Antibody Fv substitutions against a Pseudomonas helix-turn-helix protein

The target was a helix-turn-helix protein from Pseudomonas, or possibly a single domain of it. Its site was mostly helical, with some loop residues, and mixed hydrophobic side chains with charged ones.

Target sequence: MNDAQRQEREIKRQKAIRAENAPLNSITARTVAKSTQRLILAKRITLEEASLQIGIDRSILDDLFEKNRLSAPSLNKIKAWASGRPFKAL

Starting Fv: VH: EVQLVQSGAEVKKPGESLKISCKGSGYDYAIYGIGWVRQMPGEGLEWLGIIYLYNSDTKYSPSFQGQVTISVDKSINTAYLHWSSLKASDTAMYFCARSYIRWSGGEPYPDEFHPWGQGTLVTVSS VL: EIQMTQSPSTLSASVGDRVTITCRASQSISSLLAWYQQKPGKAPKLLIYKASSLRSGVPSRFSASGSGTEFTLTISGLQPDDFATYYCQQYYSSSVAFGQGTKVEIK

Predicted structure:
């Protein structure tokens, strides 16, 4: 593999990482925010307790609820939690 | 972003009634309460009370119990602070602020306030 | 009722100074304390929650510590934007209480 081919593979890899981490659109994020809030209420837990159960930092929930901003990796953790499956990243 | 937008400044006479509003936008109120805070001219912050949005239950500061009414219309995401008969001593800036519910022993408690509304100046004079 | 007492009531400082504000509760409130910044004619802004947790978007020159009855807010390297009134707030009880405020003025 020559230098030009190596550089092209690196550019493609960086592009894929950026696309995977791109935030959801705000309408989708708002829908996720509403369902997440309703589950937090149903569980009678604090925001801190919810963040621990989901396996994300509290600031990620703050951004979701206040700015309608959420990344796809964080959405996947919320979905796992909402379905009753513990997060298994470890 | 979530914002709390309050109704405009009011100039009233003693004995008149008043209802000021705090409209939330872009969110469901399910896990929140709306608190009301008074600031008299040149003075500090005083908590008046909170309404928990999931059940419309209220908790008032003992100092303000019976002096104001806090309510919510969930269909328009709007909380209210209401006086049936204003006094000159009610002259102040009034803020609404959002609180998450802190659950303890199955009971709701206030949490920190964020965001805050921009404030409503109420002036009561003869 | 839980009383919150701030000290000092007013302090004068220069840009670049290290400023410390103290808040004392009349009984233990665990770590259920928040700090706010307020500028004239504006709504308060949340800086710190749970005694020491910095709110997202708040500059790192703000820090806080404490538990039980004594709490501190520290500004390391005071900036022009930091001249304001600061309030502590307990949320341990069902009745919220604020401290009386600390005004940070330019020297």
């Amino acid at each position: 593999m020559n230098d030009a081919q190596r550089q092209e593979r690196e550019i493609k890899r960086q592009k894929a990482i950026r696309a995977e981490n791109a935030p959801l659109n705000s309408i989708t994020a708002r829908t996720v925010a509403k369902s997440t809030q309703r589950l937090i209420l149903a569980k009678r837990i604090t925001l801190e307790e919810a963040s621990l159960q989901i396996g994300i930092d509290r600031s990620i929930l703050d951004d979701l609820f206040e700015k309608n901003r959420l990344s796809a990796p964080s959405l996947n953790k919320i979905k796992a939690w909402a379905s009753g499956r513990p997060f298994k990243a470890l | 972003e979530v914002q709390l937008v309050q109704s405009g400044a009011e100039v009233k006479k003693p004995g008149e009634s008043l209802k000021i509003s705090c409209k939330g936008s872009g969110y469901d109120y399910a896990i929140y309460g709306i608190g009301w805070v008074r600031q008299m001219p040149g003075e500090g912050l005083e908590w008046l009370g909170i309404i928990y949005l999931y059940n419309s239950d209220t908790k008032y500061s003992p100092s303000f119990q019976g002096q104001v009414t806090i309510s919510v219309d969930k269909s328009i995401n709007t909380a209210y602070l209401h006086w049936s008969s204003l006094k000159a001593s009610d002259t102040a800036m009034y803020f609404c602020a959002r609180s998450y519910i802190r659950w303890s022993g199955g009971e709701p408690y206030p949490d920190e306030f964020h965001p805050w509304g921009q404030g409503t100046l109420v002036t009561v004079s003869s | 009722e839980i009383q919150m007492t701030q000290s000092p009531s007013t302090l004068s400082a220069s840009v670049g100074d290290r400023v410390t504000i103290t808040c004392r509760a009349s009984q233990s409130i665990s770590s259920l304390l928040a700090w706010y910044q307020q500028k004239p004619g504006k709504a308060p802004k949340l800086l710190i929650y749970k005694a020491s947790s910095l709110r997202s978007g708040v500059p790192s020159r703000f820090s806080a510590s404490g538990s039980g009855t004594e709490f501190t807010l520290t500004i390391s390297g005071l900036q022009p934007d930091d001249f304001a009134t600061y309030y502590c707030q307990q949320y341990y009880s069902s009745s919220v209480a604020f401290g009386q405020g600390t005004k940070v003025e330019i020297k």

All structures and outcomes described here came from computational prediction, and none was measured in an experiment. HC and LC mark the antibody's heavy and light chains, each numbered sequentially. Each variant was made from, and compared with, the reference, meaning the best design up to that point.

1. LC tyrosine 49 to arginine ranked about level with the starting design, which remained the reference. This framework tyrosine had rested against target Arg58, and arginine kept that contact despite bringing like charges together. Elsewhere, salt bridges from HC Arg98 to target Glu66 and from LC Arg55 to target Asp62 disappeared. The contacts did not explain why this cost so little.

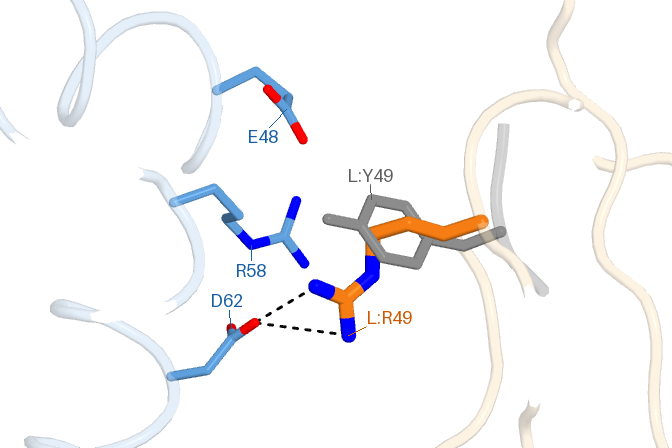
LC tyrosine 49 to arginine, with the old side chain in gray, the new one in orange, and target Glu48, Arg58 and Asp62 in blue. Each close-up shows one of several predicted models, with close polar atoms joined by dashes; the text follows the consensus of the predictions, so the two can differ.

2. HC tyrosine 100 to arginine ranked far lower. The tyrosine, in CDR-H3, had lain against target Leu47 and Phe65, whereas the variant could not be placed reliably on the target. A flexible, charged side chain was probably a poor replacement for an aromatic ring on that hydrophobic surface.

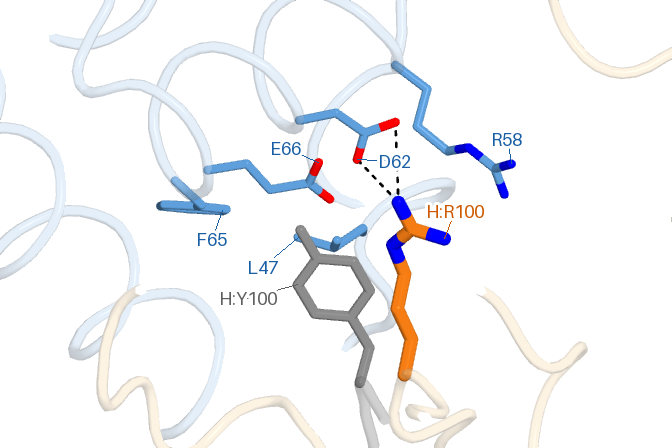
HC tyrosine 100 to arginine, with target Leu47, Arg58 and Phe65.

3. HC arginine 102 to tyrosine, together with LC tyrosine 49 to leucine, was predicted to impair binding severely. HC Arg102, in CDR-H3, had only grazed target Thr46, while LC Tyr49 had leaned on target Arg58. No dependable complex emerged, and this variant alone could not separate the two effects.

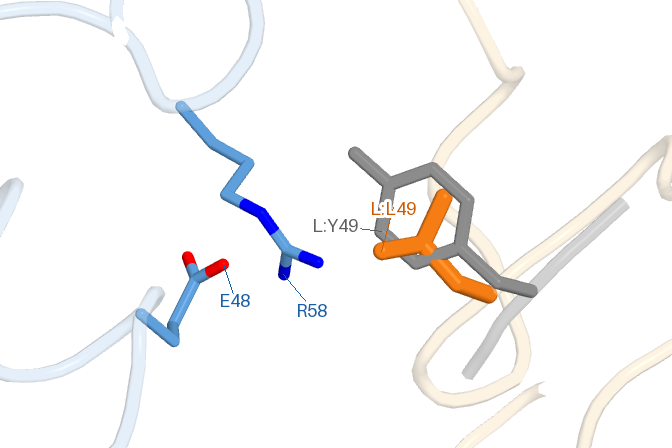
LC tyrosine 49 to leucine, with target Glu48 and Arg58.

4. Changing HC tyrosine 54 to glycine put the design much lower in the ranking. This CDR-H2 ring had covered target Leu41, and without it the binding geometry became uncertain. Glycine removes the side chain and loosens the backbone, and either could have mattered.

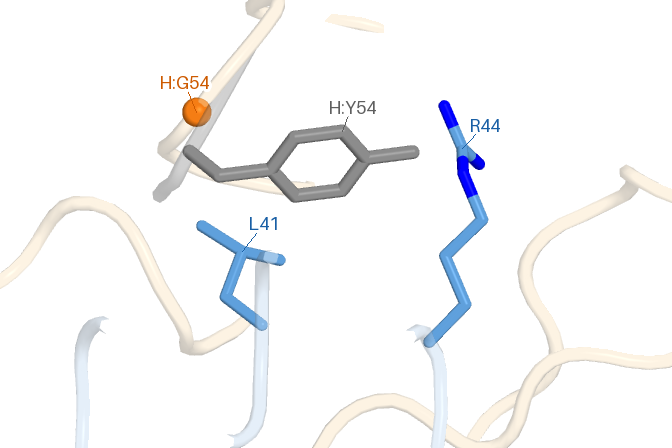
HC tyrosine 54 to glycine, beside target Leu41 and Arg44.

5. HC arginine 102 to threonine ranked far below the reference. No trustworthy arrangement was found, which the arginine's faint contact with target Thr46 hardly explained. It may have helped shape CDR-H3, an inference also consistent with variant 3.

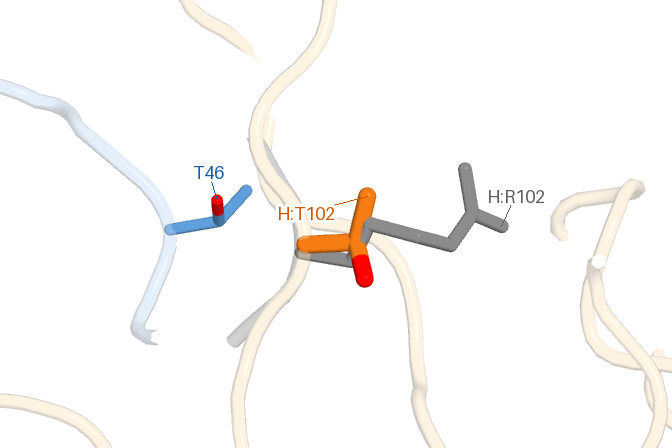
HC arginine 102 to threonine, near target Thr46.

6. HC tryptophan 103 to valine was predicted to impair binding greatly. The CDR-H3 tryptophan had sat against target loop residues Arg44 and Ile45, and the variant's placement was too uncertain to read. Valine may simply have been too small to cover that surface.

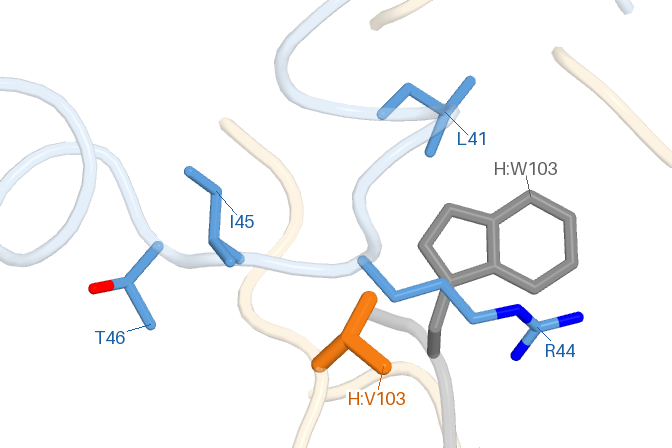
HC tryptophan 103 to valine, with target Leu41, Arg44, Ile45 and Thr46.

7. HC tryptophan 103 to phenylalanine, combined with HC aspartate 111 to serine, ranked higher, and both substitutions were carried forward. HC Phe103 still met target Arg44 but exchanged target Ile45 for Leu41. HC Asp111, also in CDR-H3, had sat close to the like-charged target Glu48, whereas serine made no lasting contact. Meanwhile, HC Tyr32 lost its hydrogen bond and packing with target Gln37, and HC Tyr100 left target Phe65. Less repulsion, a better-fitting ring or both could explain the gain, since neither substitution was tested alone.

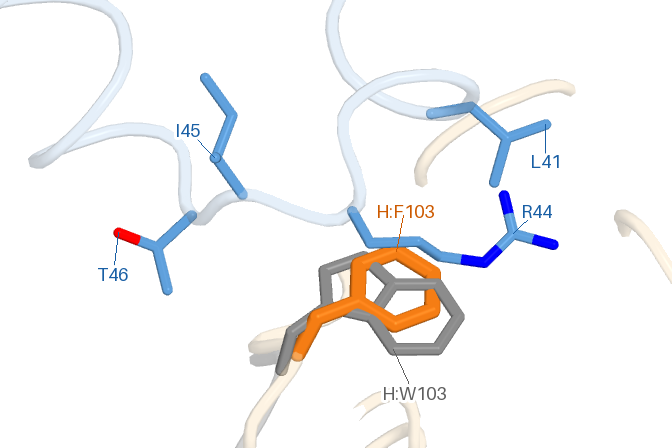
HC tryptophan 103 to phenylalanine, with target Leu41, Arg44, Ile45 and Thr46.

8. HC aspartate 28 to serine left the ranking essentially unchanged and was not kept. In the new reference, this CDR-H1 aspartate only brushed target Arg30, Lys34 and Gln37, and serine brushed the latter two. There was apparently little to lose.

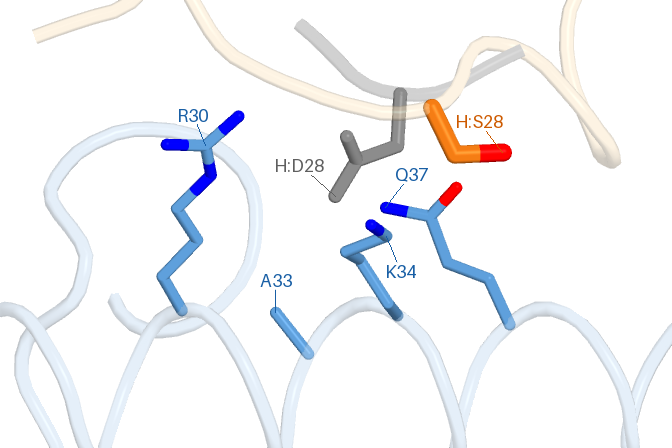
HC aspartate 28 to serine, near target Arg30, Lys34 and Gln37.

9. Pairing HC isoleucine 31 to leucine with LC tyrosine 49 to arginine gave a variant that ranked far lower. In CDR-H1, leucine retained isoleucine's contacts with target Gln37, Ile40 and Leu41 but missed Phe65. LC Arg49 lay against the like-charged target Arg58 and formed a salt bridge with target Glu48. HC Tyr32 regained its hydrogen bond and packing with target Gln37, while LC Arg55 lost its bridge to target Asp62. Variant 1 cast some suspicion on the leucine, but it had a different background, so the cause remained unresolved.

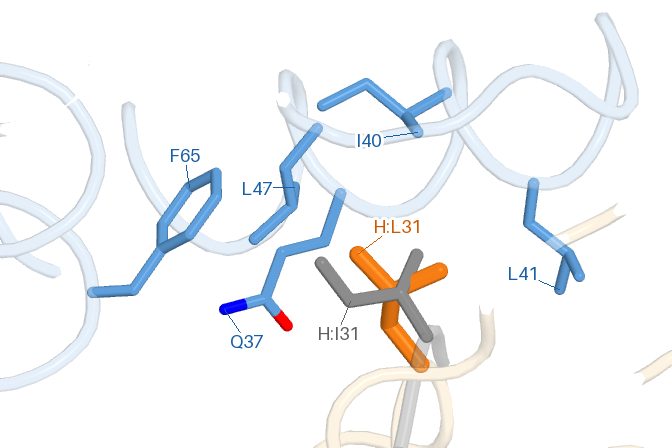
HC isoleucine 31 to leucine, among target Gln37, Ile40, Leu41 and Phe65.

10. LC tyrosine 49 to leucine, this time alone, was predicted to impair binding sharply. Close contact with target Arg58 dwindled to a graze, and the salt bridge between LC Arg55 and target Asp62 was lost. Hydrophobicity alone seemed insufficient, perhaps because leucine offers no flat face to an arginine.

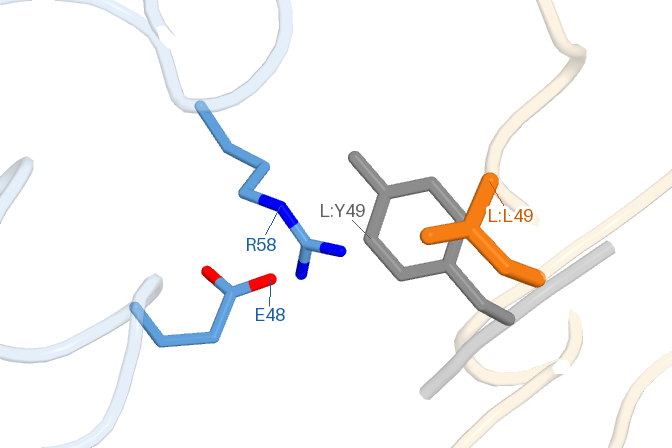
LC tyrosine 49 to leucine, beside target Glu48 and Arg58.

11. LC tyrosine 49 to phenylalanine ranked lower, though less drastically than leucine. The ring only skimmed target Glu48 and Arg58, giving up tyrosine's firm contact with the latter. This suggested that the hydroxyl added useful reach or polarity, although no hydrogen bond from it to the target was seen.

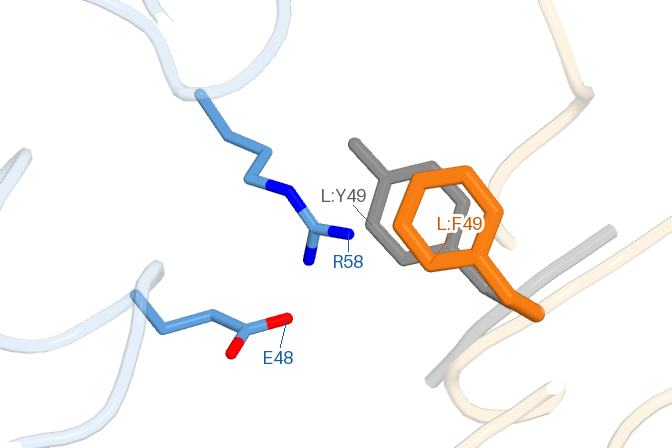
LC tyrosine 49 to phenylalanine, with target Glu48 and Arg58.

12. With LC tyrosine 49 changed to asparagine, the design ranked much lower. Firm contact with target Arg58 again gave way to marginal contact with target Glu48 and Arg58. A short polar group apparently could not stand in for the whole tyrosine.

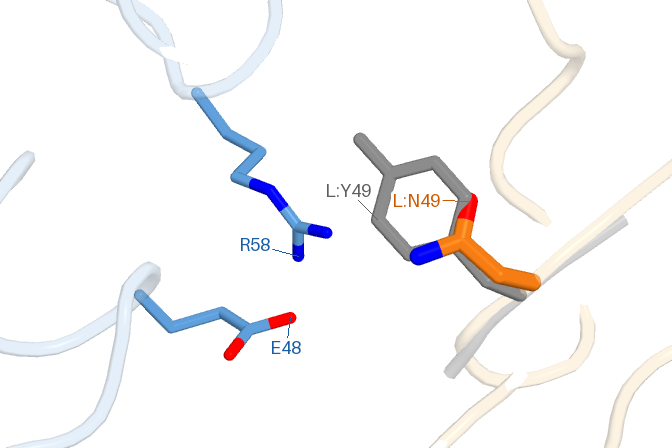
LC tyrosine 49 to asparagine, near target Glu48 and Arg58.

13. LC tyrosine 49 to lysine was predicted to impair binding severely, and no reliable complex was obtained. Repulsion from target Arg58 was plausible but could not be the whole story, because arginine had been tolerated in the starting design. Arginine's flat guanidinium group can stack on another arginine, as tyrosine's ring can, whereas lysine has no such group.

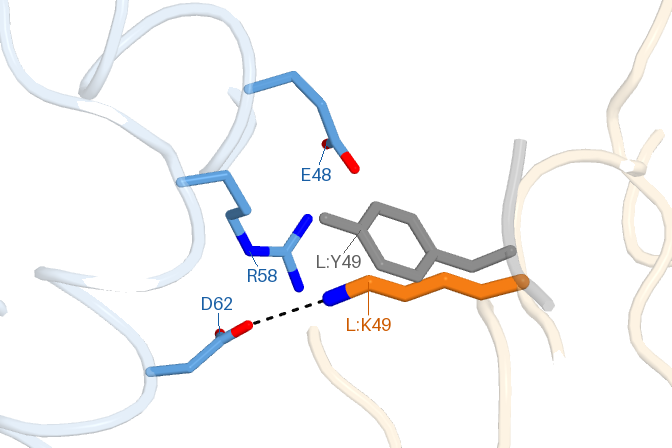
LC tyrosine 49 to lysine, with target Glu48, Arg58 and Asp62.

14. HC tyrosine 100 to tryptophan was predicted to improve binding, and this variant became the reference. By this stage the tyrosine lay against target Thr46, Leu47 and Arg58 and hydrogen-bonded to target Glu48. Tryptophan kept the packing without the hydrogen bond, and HC Tyr27 gained contact with target Arg30. The broader ring probably covered this patch better, a preference for aromatic surface that also fitted variant 2.

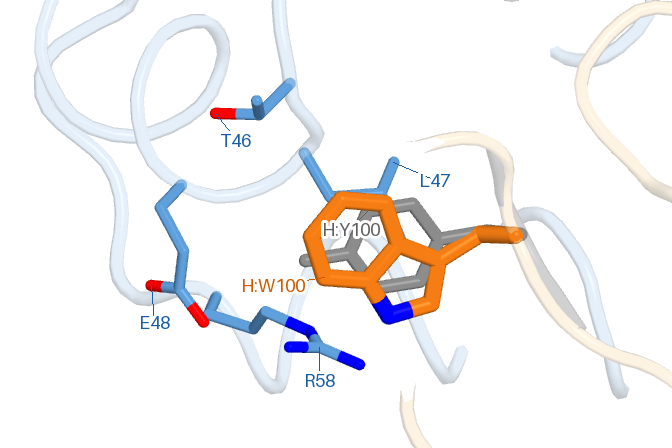
HC tyrosine 100 to tryptophan, with target Thr46, Leu47, Glu48 and Arg58.

15. HC glutamate 107 to threonine made no appreciable difference to the ranking, so the reference stood. Neither side chain at this CDR-H3 position engaged the target consistently, which likely explained the tolerance.

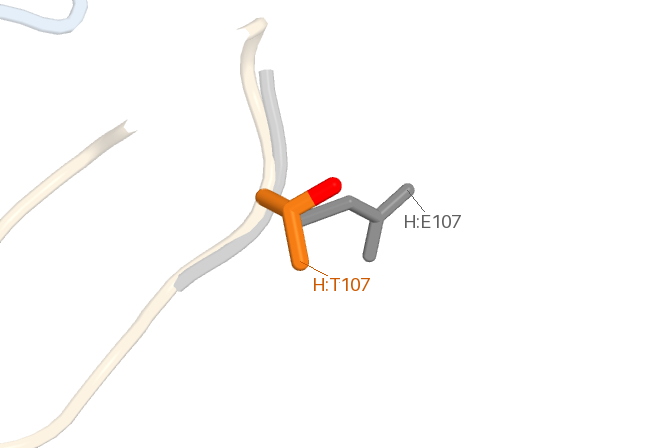
HC glutamate 107 to threonine, with no target residue near enough to draw.

16. HC aspartate 28 to glutamate ranked on a par with the reference and was set aside. Aspartate had rested against target Lys34. The longer glutamate kept that contact, reached target Gln37 and formed a salt bridge with target Arg30. The cost of desolvating and ordering a flexible side chain may have offset those additions.

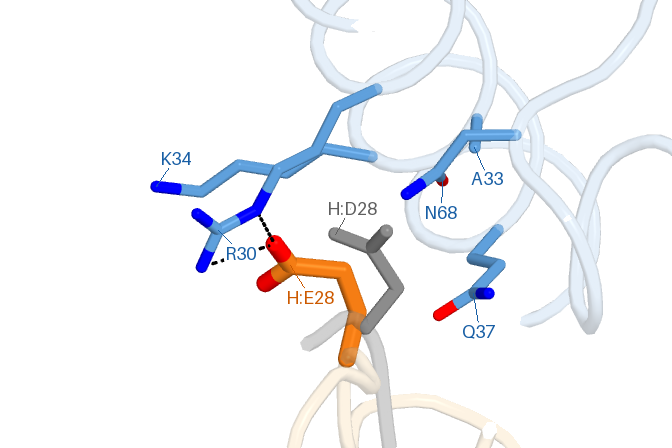
HC aspartate 28 to glutamate, near target Arg30, Lys34 and Gln37.

17. HC glycine 106 to lysine ranked higher and was kept. Neither residue made a persistent target contact from this CDR-H3 position. Elsewhere, HC Tyr27 picked up target Asn68 and HC Tyr32 settled against target Gln37, while HC Arg98 lost its salt bridge to target Glu66. A change in loop shape or overall charge might have helped, but the contacts gave no direct explanation.

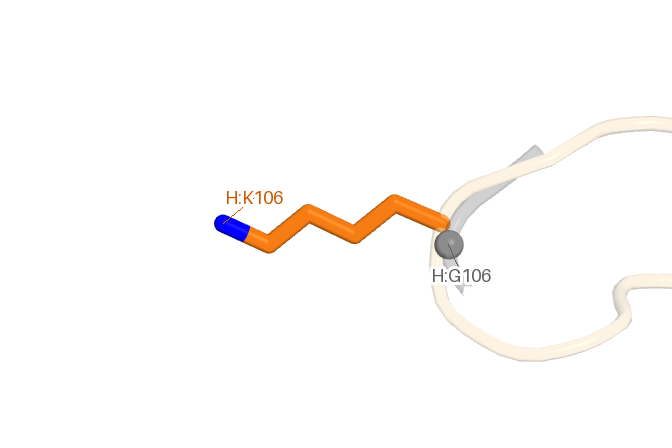
HC glycine 106 to lysine, with no target residue close enough to show.

Variant 17 was the best design overall and ranked far higher than the start. It carried HC tyrosine 100 to tryptophan, tryptophan 103 to phenylalanine, glycine 106 to lysine and aspartate 111 to serine, all in CDR-H3.

Final Fv: VH: EVQLVQSGAEVKKPGESLKISCKGSGYDYAIYGIGWVRQMPGEGLEWLGIIYLYNSDTKYSPSFQGQVTISVDKSINTAYLHWSSLKASDTAMYFCARSWIRFSGKEPYPSEFHPWGQGTLVTVSS VL: EIQMTQSPSTLSASVGDRVTITCRASQSISSLLAWYQQKPGKAPKLLIYKASSLRSGVPSRFSASGSGTEFTLTISGLQPDDFATYYCQQYYSSSVAFGQGTKVEIK

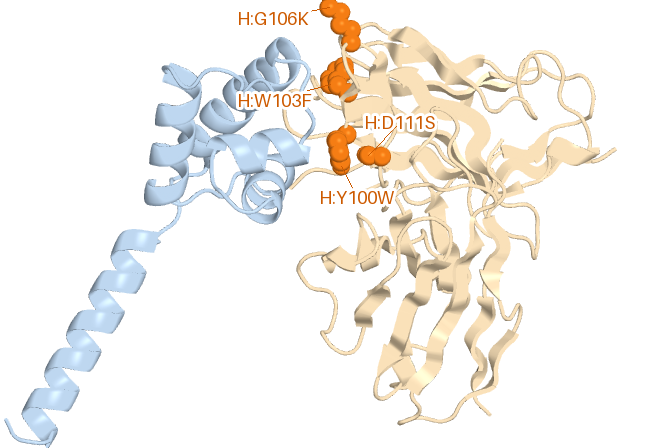
The whole final complex, with the target in pale blue, the binder in pale orange and the side chains that differ from the start as orange spheres.

For this target, the predictions favored aromatic side chains over the hydrophobic patches and neighboring arginines. HC Trp100 covered target Thr46, Leu47, Glu48 and Arg58, HC Phe103 met target Leu41 and Arg44, and HC Tyr54 also lay on Leu41. HC Ile31 supplied a branched hydrophobic contact with target Gln37, Ile40, Leu41 and Phe65. Against target Arg58, nothing tried surpassed LC Tyr49.

Complementary charges surrounded that core in the final model: HC Glu112 with target Arg58, HC Asp28 with target Arg38, and LC Arg55 with target Asp62 and Glu66. Of these, only HC Asp28 was varied, and it accepted serine or glutamate. The predictions also favored HC Lys106 and, in combination with HC Phe103, a neutral HC Ser111 in place of an acid near target Glu48. They argued against giving up the rings at HC positions 54, 100 and 103, replacing HC Arg102 merely because it made little contact, or putting leucine, asparagine, lysine or even phenylalanine at LC position 49.